# Design review: a minibinder for an HTH Mu-type domain-containing protein

The target is an HTH Mu-type domain-containing protein from Pseudomonadota, or possibly one domain of it: MLILVSGEGPTDMGQCCGESPTGDAAFTPGPMAWLVDQIAEASEGYSFLALELMCCVSEQTLSRRSKELRPPSLPGRKRGKETAYYFRNARALAVTAGELAATSSQSVVAVLFRDSDGTQSAGRGDWQAKWDSMIKGFDYEHFATGVPMIPKPKSEAWLLCALKTAQPYQHCEALEFESGNDNAPRSLKAQLTEALNERPNAAGLAELVRSGTVDASQIEMPSFSAFKVRLEGCLRPLQNDVSL

The starting design is a helical minibinder of 72 residues: MGRLLQIIAKSDSPRRIKTAAESLFRLIDKHGRSGDEGAREQARQATRIVLDHDRVKSNFSEEELAFLRTFL

Predicted complex (target, then binder):
């Protein structure tokens, strides 16, 4: 089994460079990739990152691939740009995961990361509509093991649950009502900087998750729980034929 | 466990082999102590493969091999 990950930047899933998830794609795992790995290791008994069983594909590659896909055949309500992006990229990731499964002769679980809170429209920030759009994108391509990874409002909220000075891992559901706007008076980024006593960077955040300072098993938030339960359901152990 | 055995037997990366061998040892121990007979049988099968294949076996100490044999 392989895990294929994609979405946003170095402080999220990580940096993905290269031509193909099966080729020489360079992957610098971010904090979100290490959260996927913690959950996968708890389920399967080994680290996918440490064994090079986690592959990446860039959002740029998904965007390019999505333009090559046939438009949905069912006329209906047009999706807004934000929800259409979730649907379209989930389709592209599903196709990429299907190709990876074929070339590797292995099952693939695919994880698509994106923050739920857009920069300018609260009406477009409906987490459930974004989640459903990713699921519909995976389903459209008949891909059963696709996992939405959609922090509400953004990934800093999940990290801050673990890293806040007062009552870590407690009352984390309240963080989902914080503004996703970096210019807000108490932005999640500012709160994270305060909790860390330094400006966060991709390598530092990734290390906090890799080391277990951020512990996925203790994060209880609606958006995180939805991600974790779906990921665990897709990671369902294959009956291991114990053979060479 | 089958994926770990394949990595140990076939990888050209010493780091991947070492990590896979450490993971396999922990999984055989966990499954061998399980109340579930299916898990114990998987631990026995994995142990037999380790002992029967020199390329796999060479990645474990004699102390580790002696411990794994207790699950047979």
């Amino acid at each position: 089994m392989l895990i294929l990950v994609s979405g946003e930047g170095p402080t999220d899933m990580g940096q993905c460079c290269g031509e193909s998830p099966t080729g020489d794609a360079a992957f610098t795992p971010g904090p979100m990739a290490w959260l996927v790995d913690q959950i996968a290791e708890a389920s399967e008994g080994y680290s996918f990152l440490a064994l090079e069983l986690m592959c990446c594909v860039s959002e740029q590659t998904l965007s390019r691939r999505s333009k090559e896909l046939r438009p949905p055949s069912l006329p209906g309500r047009k999706r807004g740009k934000e929800t259409a992006y979730y649907f379209r990229n989930a389709r592209a990731l599903a196709v990429t995961a299907g190709e990876l499964a074929a070339t590797s002769s292995q099952s693939v679980v695919a994880v698509l990361f994106r923050d739920s809170d857009g920069t300018q429209s609260a009406g477009r920030g409906d987490w459930q509509a974004k989640w459903d759009s990713m699921i519909k994108g995976f389903d459209y391509e008949h891909f059963a093991t696709g996992v939405p990874m959609i922090p509400k409002p953004k990934s800093e909220a999940w990290l801050l649950c673990a890293l806040k000075t007062a009552q870590p891992y407690q009352h984390c559901e309240a963080l989902e009502f914080e503004s996703g706007n970096d210019n807000a008076p108490r932005s999640l980024k500012a709160q994270l900087t305060e909790a860390l006593n330094e400006r966060p960077n991709a390598a530092g955040l990734a290390e906090l998750v890799r080391s277990g300072t951020v512990d996925a098993s203790q994060i209880e938030m609606p958006s995180f729980s939805a991600f974790k339960v779906r990921l665990e359901g897709c990671l369902r152990p294959l009956q291991n034929d114990v053979s060479l | 466990m089958g994926r770990l055995l394949q990595i140990i037997a076939k990888s050209d990366s010493p780091r991947r082999i070492k990590t896979a061998a450490e993971s396999l040892f922990r999984l055989i121990d966990k499954h061998g102590r399980s109340g579930d007979e299916g898990a114990r049988e998987q631990a026995r099968q994995a142990t037999r493969i380790v002992l029967d294949h020199d390329r796999v076996k060479s990645n474990f100490s004699e102390e580790e091999l002696a411990f794994l044999r207790t699950f047979l």

The site is mostly loop. Binder helices 1 and 2 meet the target between G45 and L53, where Y46, L51 and L53 offer hydrophobic surface and E52 a negative charge. Helix 3 lies against the target's tail, V242 to L244.

All structures here are computed, so every effect on binding is a prediction rather than a measurement. Each candidate is built on, and compared with, the best design so far, called the incumbent.

## I7→V

Binder I7, in helix 1, rests against target L51. For the I7→V candidate, we'd expect weaker binding than the incumbent's. Valine holds no lasting contact, although binder L5 settles onto target L244. One carbon shorter, it probably cannot reach L51.

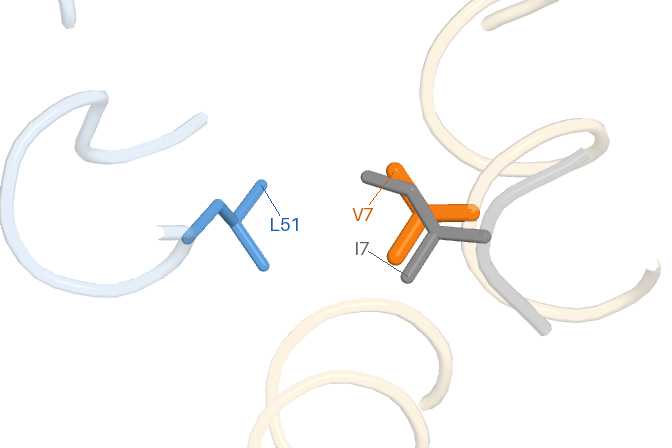
I7→V beside target L51, with the old side chain in gray, the new in orange and the target in blue. Here and below, any dashes link polar atoms that lie close in one sampled model; only those that persist from model to model count as bonds in the text.

## L5→F and A20→P

Binder L5 in helix 1 grazes target V242 and L244, and A20 in helix 2 grazes target L51. The predicted effect on affinity is severely detrimental. The candidate has no reliable placement on the target. Proline, which breaks helical hydrogen bonding, is the likelier culprit, but this pair cannot establish that.

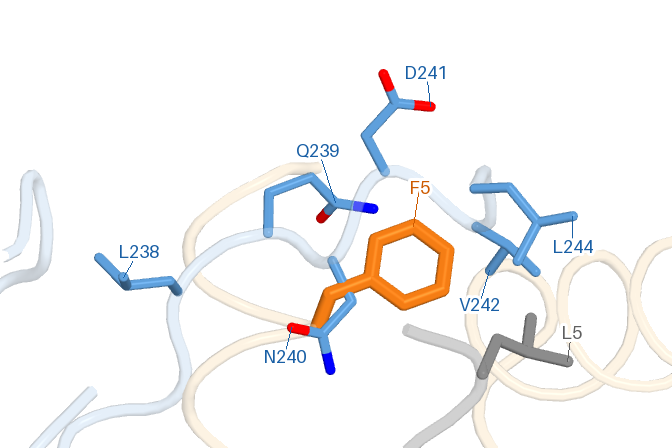
L5→F, overlaid on the earlier design's pose, near target L238 to V242 and L244.

## R15→E and R16→P

These helix 2 arginines hydrogen-bond to the target backbone, R15 at A50 and R16 at L51. Both meet target E52, R15 through a salt bridge. If the swaps go ahead, the incumbent is predicted to remain by far the better binder. No credible complex emerges. Glutamate may repel E52 and proline may distort the helix, in unknown proportions.

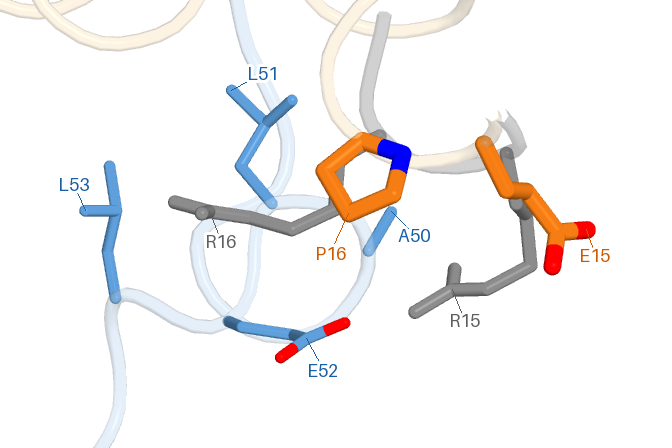
R15→E and R16→P with target A50, L51, E52 and L53.

## R3→Y

Binder R3, early in helix 1, lies against target L53. With tyrosine here, we'd expect binding to be weaker than the incumbent's. Y3 hydrogen-bonds to the backbone of target M1, and binder L5 gains target L244, but the L53 contact goes. The gains apparently do not cover that loss.

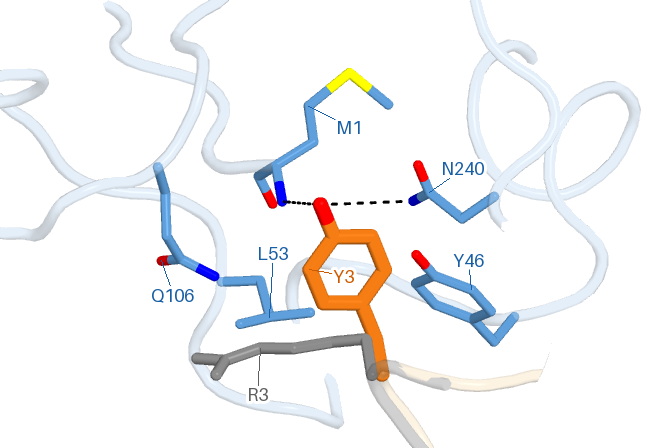
R3→Y among target M1, Y46, L53, Q106 and N240.

## L4→I and T19→R

Binder L4 in helix 1 contacts target Y46, while T19 in helix 2 contacts target L51. The expected effect on affinity is strongly detrimental. Without a trustworthy pose, the cause is open. Isoleucine's branch near the backbone may fit poorly, or arginine may force bulk and charge against a leucine.

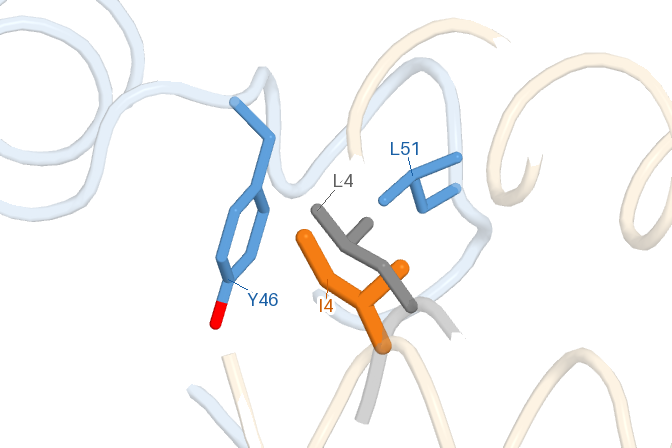
L4→I with target Y46 and L51.

## L27→Y and I49→N

Binder L27 in helix 2 sits on target G45, and I49 in helix 3 spans target V242, S243 and L244. If both swaps go ahead, the incumbent is expected to bind far better than the candidate. No dependable binding arrangement appears. Asparagine may strip hydrophobic support from the tail, or tyrosine may crowd the glycine.

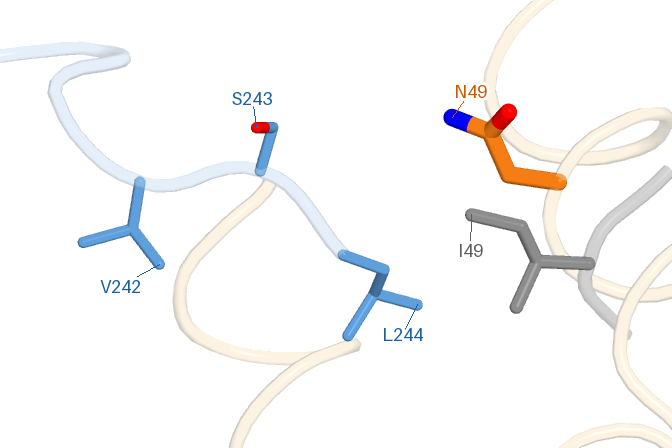
I49→N with target V242, S243 and L244.

## R15→I and A46→M

Binder R15 bonds to target E52 and the A50 backbone, while A46 in helix 3 only brushes target V242. For this candidate, we'd expect much weaker binding than the incumbent's. Its position on the target is unresolved. Isoleucine cannot make arginine's polar bonds, and methionine may need more room than there is, so either could be responsible.

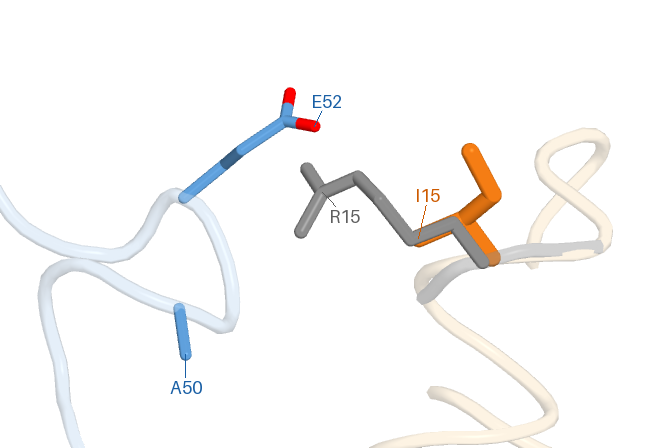
R15→I with target A50 and E52.

## R3→Q

In the incumbent, still the starting design, R3 leans on target L53. The predicted effect of glutamine on affinity is beneficial, and this candidate becomes the incumbent. Q3 keeps L53, rests against target M1, and hydrogen-bonds to that residue's backbone and to target Y46. Tyrosine also reaches the M1 backbone, so the advantage probably lies in adding polar bonds without surrendering L53.

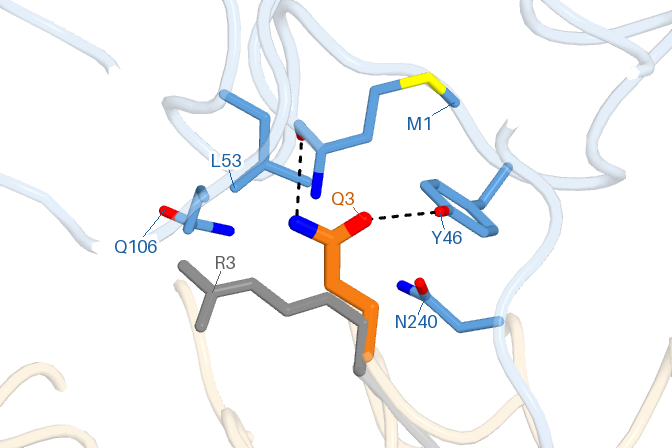
R3→Q among target M1, Y46, L53, Q106 and N240.

## S23→Y and G38→A

Binder S23 in helix 2 just skims target Y46, and G38 in helix 3 has no consistent partner. If these swaps go ahead, the incumbent is predicted to be outperformed, so both carry forward. Y23 lies against target Y46, S47 and L51 and hydrogen-bonds to the S47 backbone, while binder Q6 loses target L244. The ring plausibly fills space that serine leaves empty. A38 stays off the target but may steady its helix, so the credit cannot be divided.

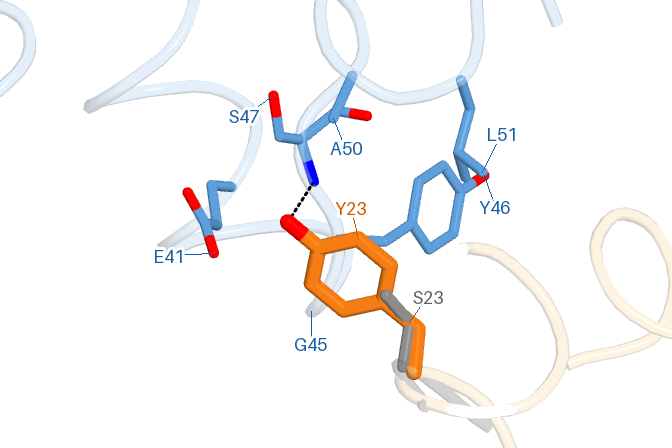
S23→Y with target E41, G45, Y46, S47, A50 and L51.

## L5→F

In the current incumbent, L5 contacts target L244. For phenylalanine alone, we'd expect binding roughly on par with the incumbent's, and the swap is not kept. F5 has no stable contact, and binder M1, Q42 and Q45 let go of target V242. The contacts do not explain why this costs so little. The result does add to the suspicion of A20→P in the earlier pair, though the background differs.

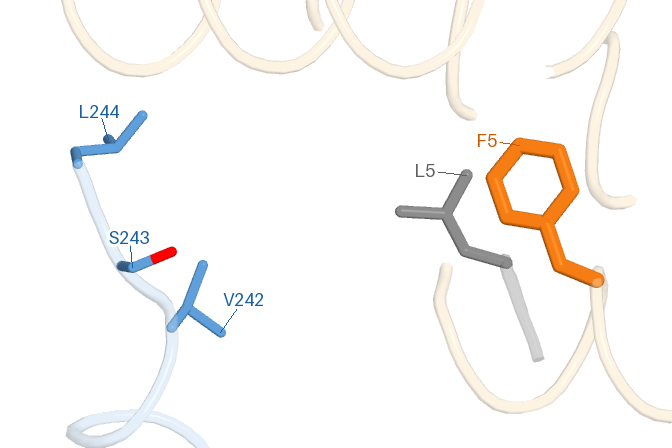
L5→F with target V242, S243 and L244.

## T19→L and A66→E

Binder T19 touches target L51, whereas A66 in helix 5 makes no regular contact. The modelled effect on affinity is beneficial, and the pair enters the incumbent. L19 covers target A50 as well as L51, although binder Y23 loses its packing against target S47. A larger nonpolar side chain plausibly suits this patch better than threonine or charged arginine. E66 stays clear of the target, but an indirect contribution remains possible.

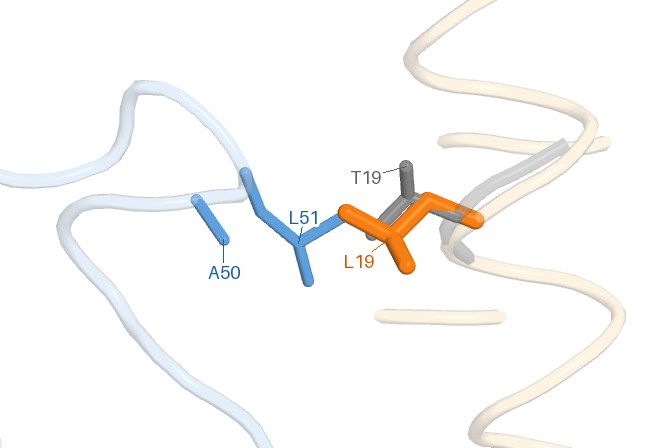
T19→L with target A50 and L51.

## D12→P and R26→K

Neither binder D12, in the loop before helix 2, nor R26, within that helix, steadily touches the target. If these swaps go ahead, the incumbent is predicted to be much the better binder. The new residues also lack partners, yet binder Q45 and I49 lose target V242. Proline might reshape the loop and shift the helices, but no direct contact explains the result or singles out either swap.

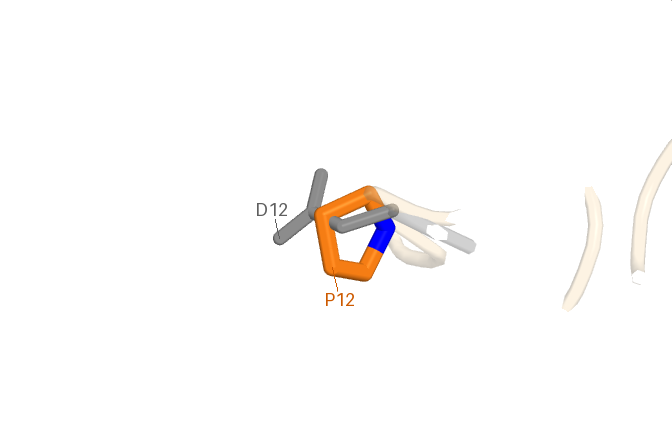
D12→P, with the old binder overlaid on the new pose and no target residue near enough to draw.

## Q3→R

Binder Q3 now rests on target Y46 and L53 and hydrogen-bonds to target Q106 and the target's M1 backbone. For the return to arginine, we'd expect weaker binding than the incumbent's. R3 keeps L53 and the Q106 bond but gives up M1 and Y46. This supports the reading that glutamine's value comes from engaging these neighbors together.

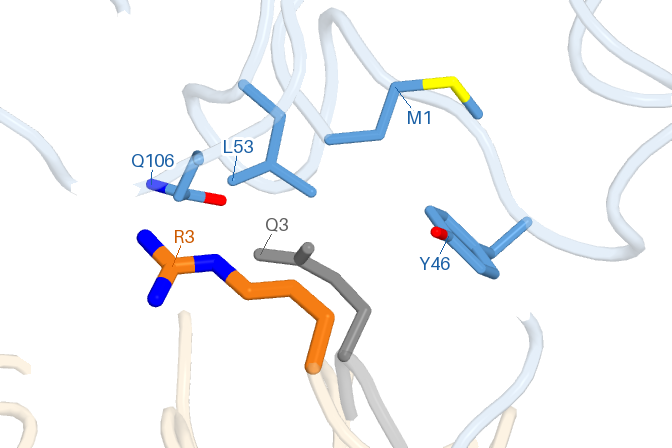
Q3→R among target M1, Y46, L53 and Q106.

## L4→F

Binder L4 sits against target Y46. The predicted effect of phenylalanine on affinity is heavily detrimental. F4 reaches target Y46 and L51, but the binder shifts. Its I7, R16 and L19 pick up target Y46, L53 and E52 respectively, while its Q3 loses target M1, Y46 and L53. The ring seems too bulky for the original fit, and the new contacts apparently do not make up for those displaced.

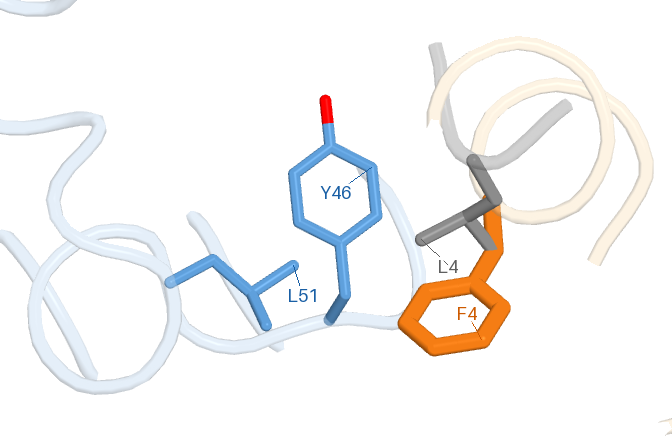
L4→F with target Y46 and L51.

## R16→W and Q45→R

Binder R16 bonds to the target's L51 backbone and lies along E52, while Q45 in helix 3 touches target V242. If this pair goes ahead, the incumbent is expected to bind better by a wide margin. W16 hydrogen-bonds to E52 and R45 to the V242 backbone, and binder A9 gains target L244. However, the L51 backbone bond disappears, binder Q3 loses target Q106, and binder I7 leaves target L51 and L53. Either swap may be unseating helix 1.

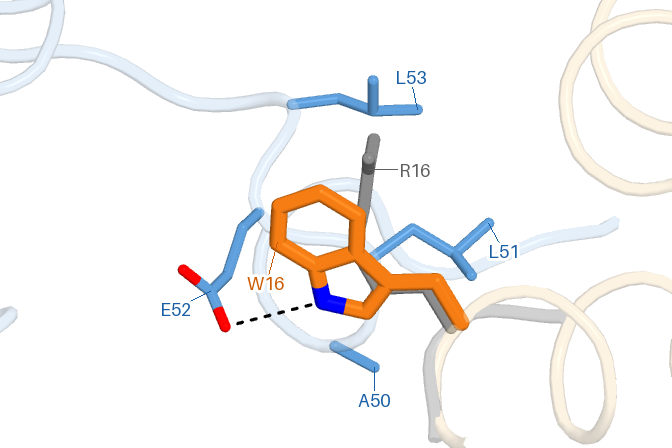
R16→W with target A50, L51, E52 and L53.

## R15→A and Y23→F

Binder R15 holds target E52 and the A50 backbone. Binder Y23 meets target Y46 and L51 and bonds to the S47 backbone. For this candidate, we'd expect binding to fall below the incumbent's. A15 loses touch with the target, F23 contacts Y46, S47 and L51 without the hydrogen bond, and binder L19 slips off L51. The missing polar bonds probably account for the decline, though neither swap is isolated.

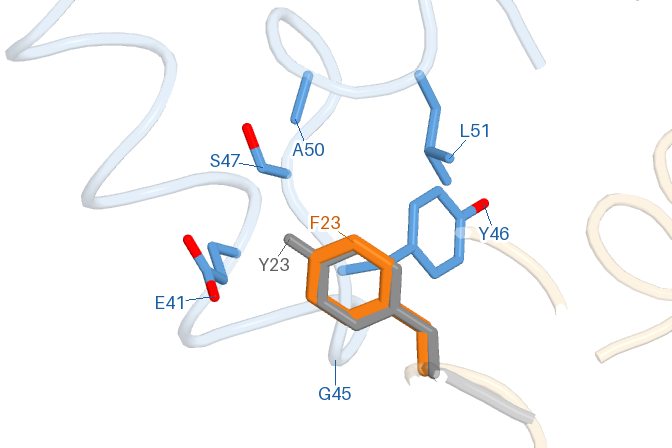
Y23→F with target E41, G45, Y46, S47, A50 and L51.

## The final design

The best design carries R3→Q, T19→L, S23→Y, G38→A and A66→E: MGQLLQIIAKSDSPRRIKLAAEYLFRLIDKHGRSGDEAAREQARQATRIVLDHDRVKSNFSEEELEFLRTFL

It is predicted to bind far better than the starting design, and its interface is modelled with confidence.

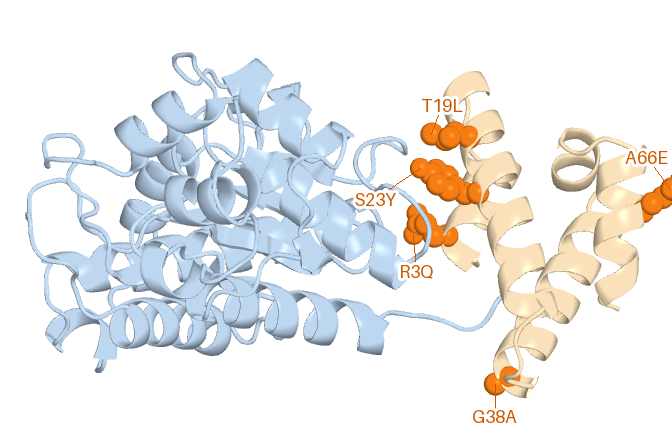
The final complex, with the target pale blue, the binder pale orange and side chains changed from the start as orange spheres.

## What this target wants

The predictions favor a binder that covers the target's Y46, L51 and L53 with closely fitted side chains and hydrogen-bonds to the nearby backbone. On binder helix 1, that means glutamine at 3 rather than arginine or tyrosine, leucine at 4 rather than phenylalanine, and isoleucine at 7 rather than the shorter valine.

On helix 2, they favor arginines at 15 and 16 for target E52 and the loop backbone, leucine at 19, and tyrosine at 23 for both ring and hydroxyl. Binder L27 covers target G45, and hydrophobic I49 supports the target's tail, flanked by binder Q42, Q45 and H53. These preferences are less certain because they rest on paired swaps or contacts alone.

The predictions argue against extra bulk at binder position 4 and, more tentatively, against proline in or just before helix 2, since every candidate carrying one fares far worse. New contacts appear to help most when the existing fit along the target loop survives them.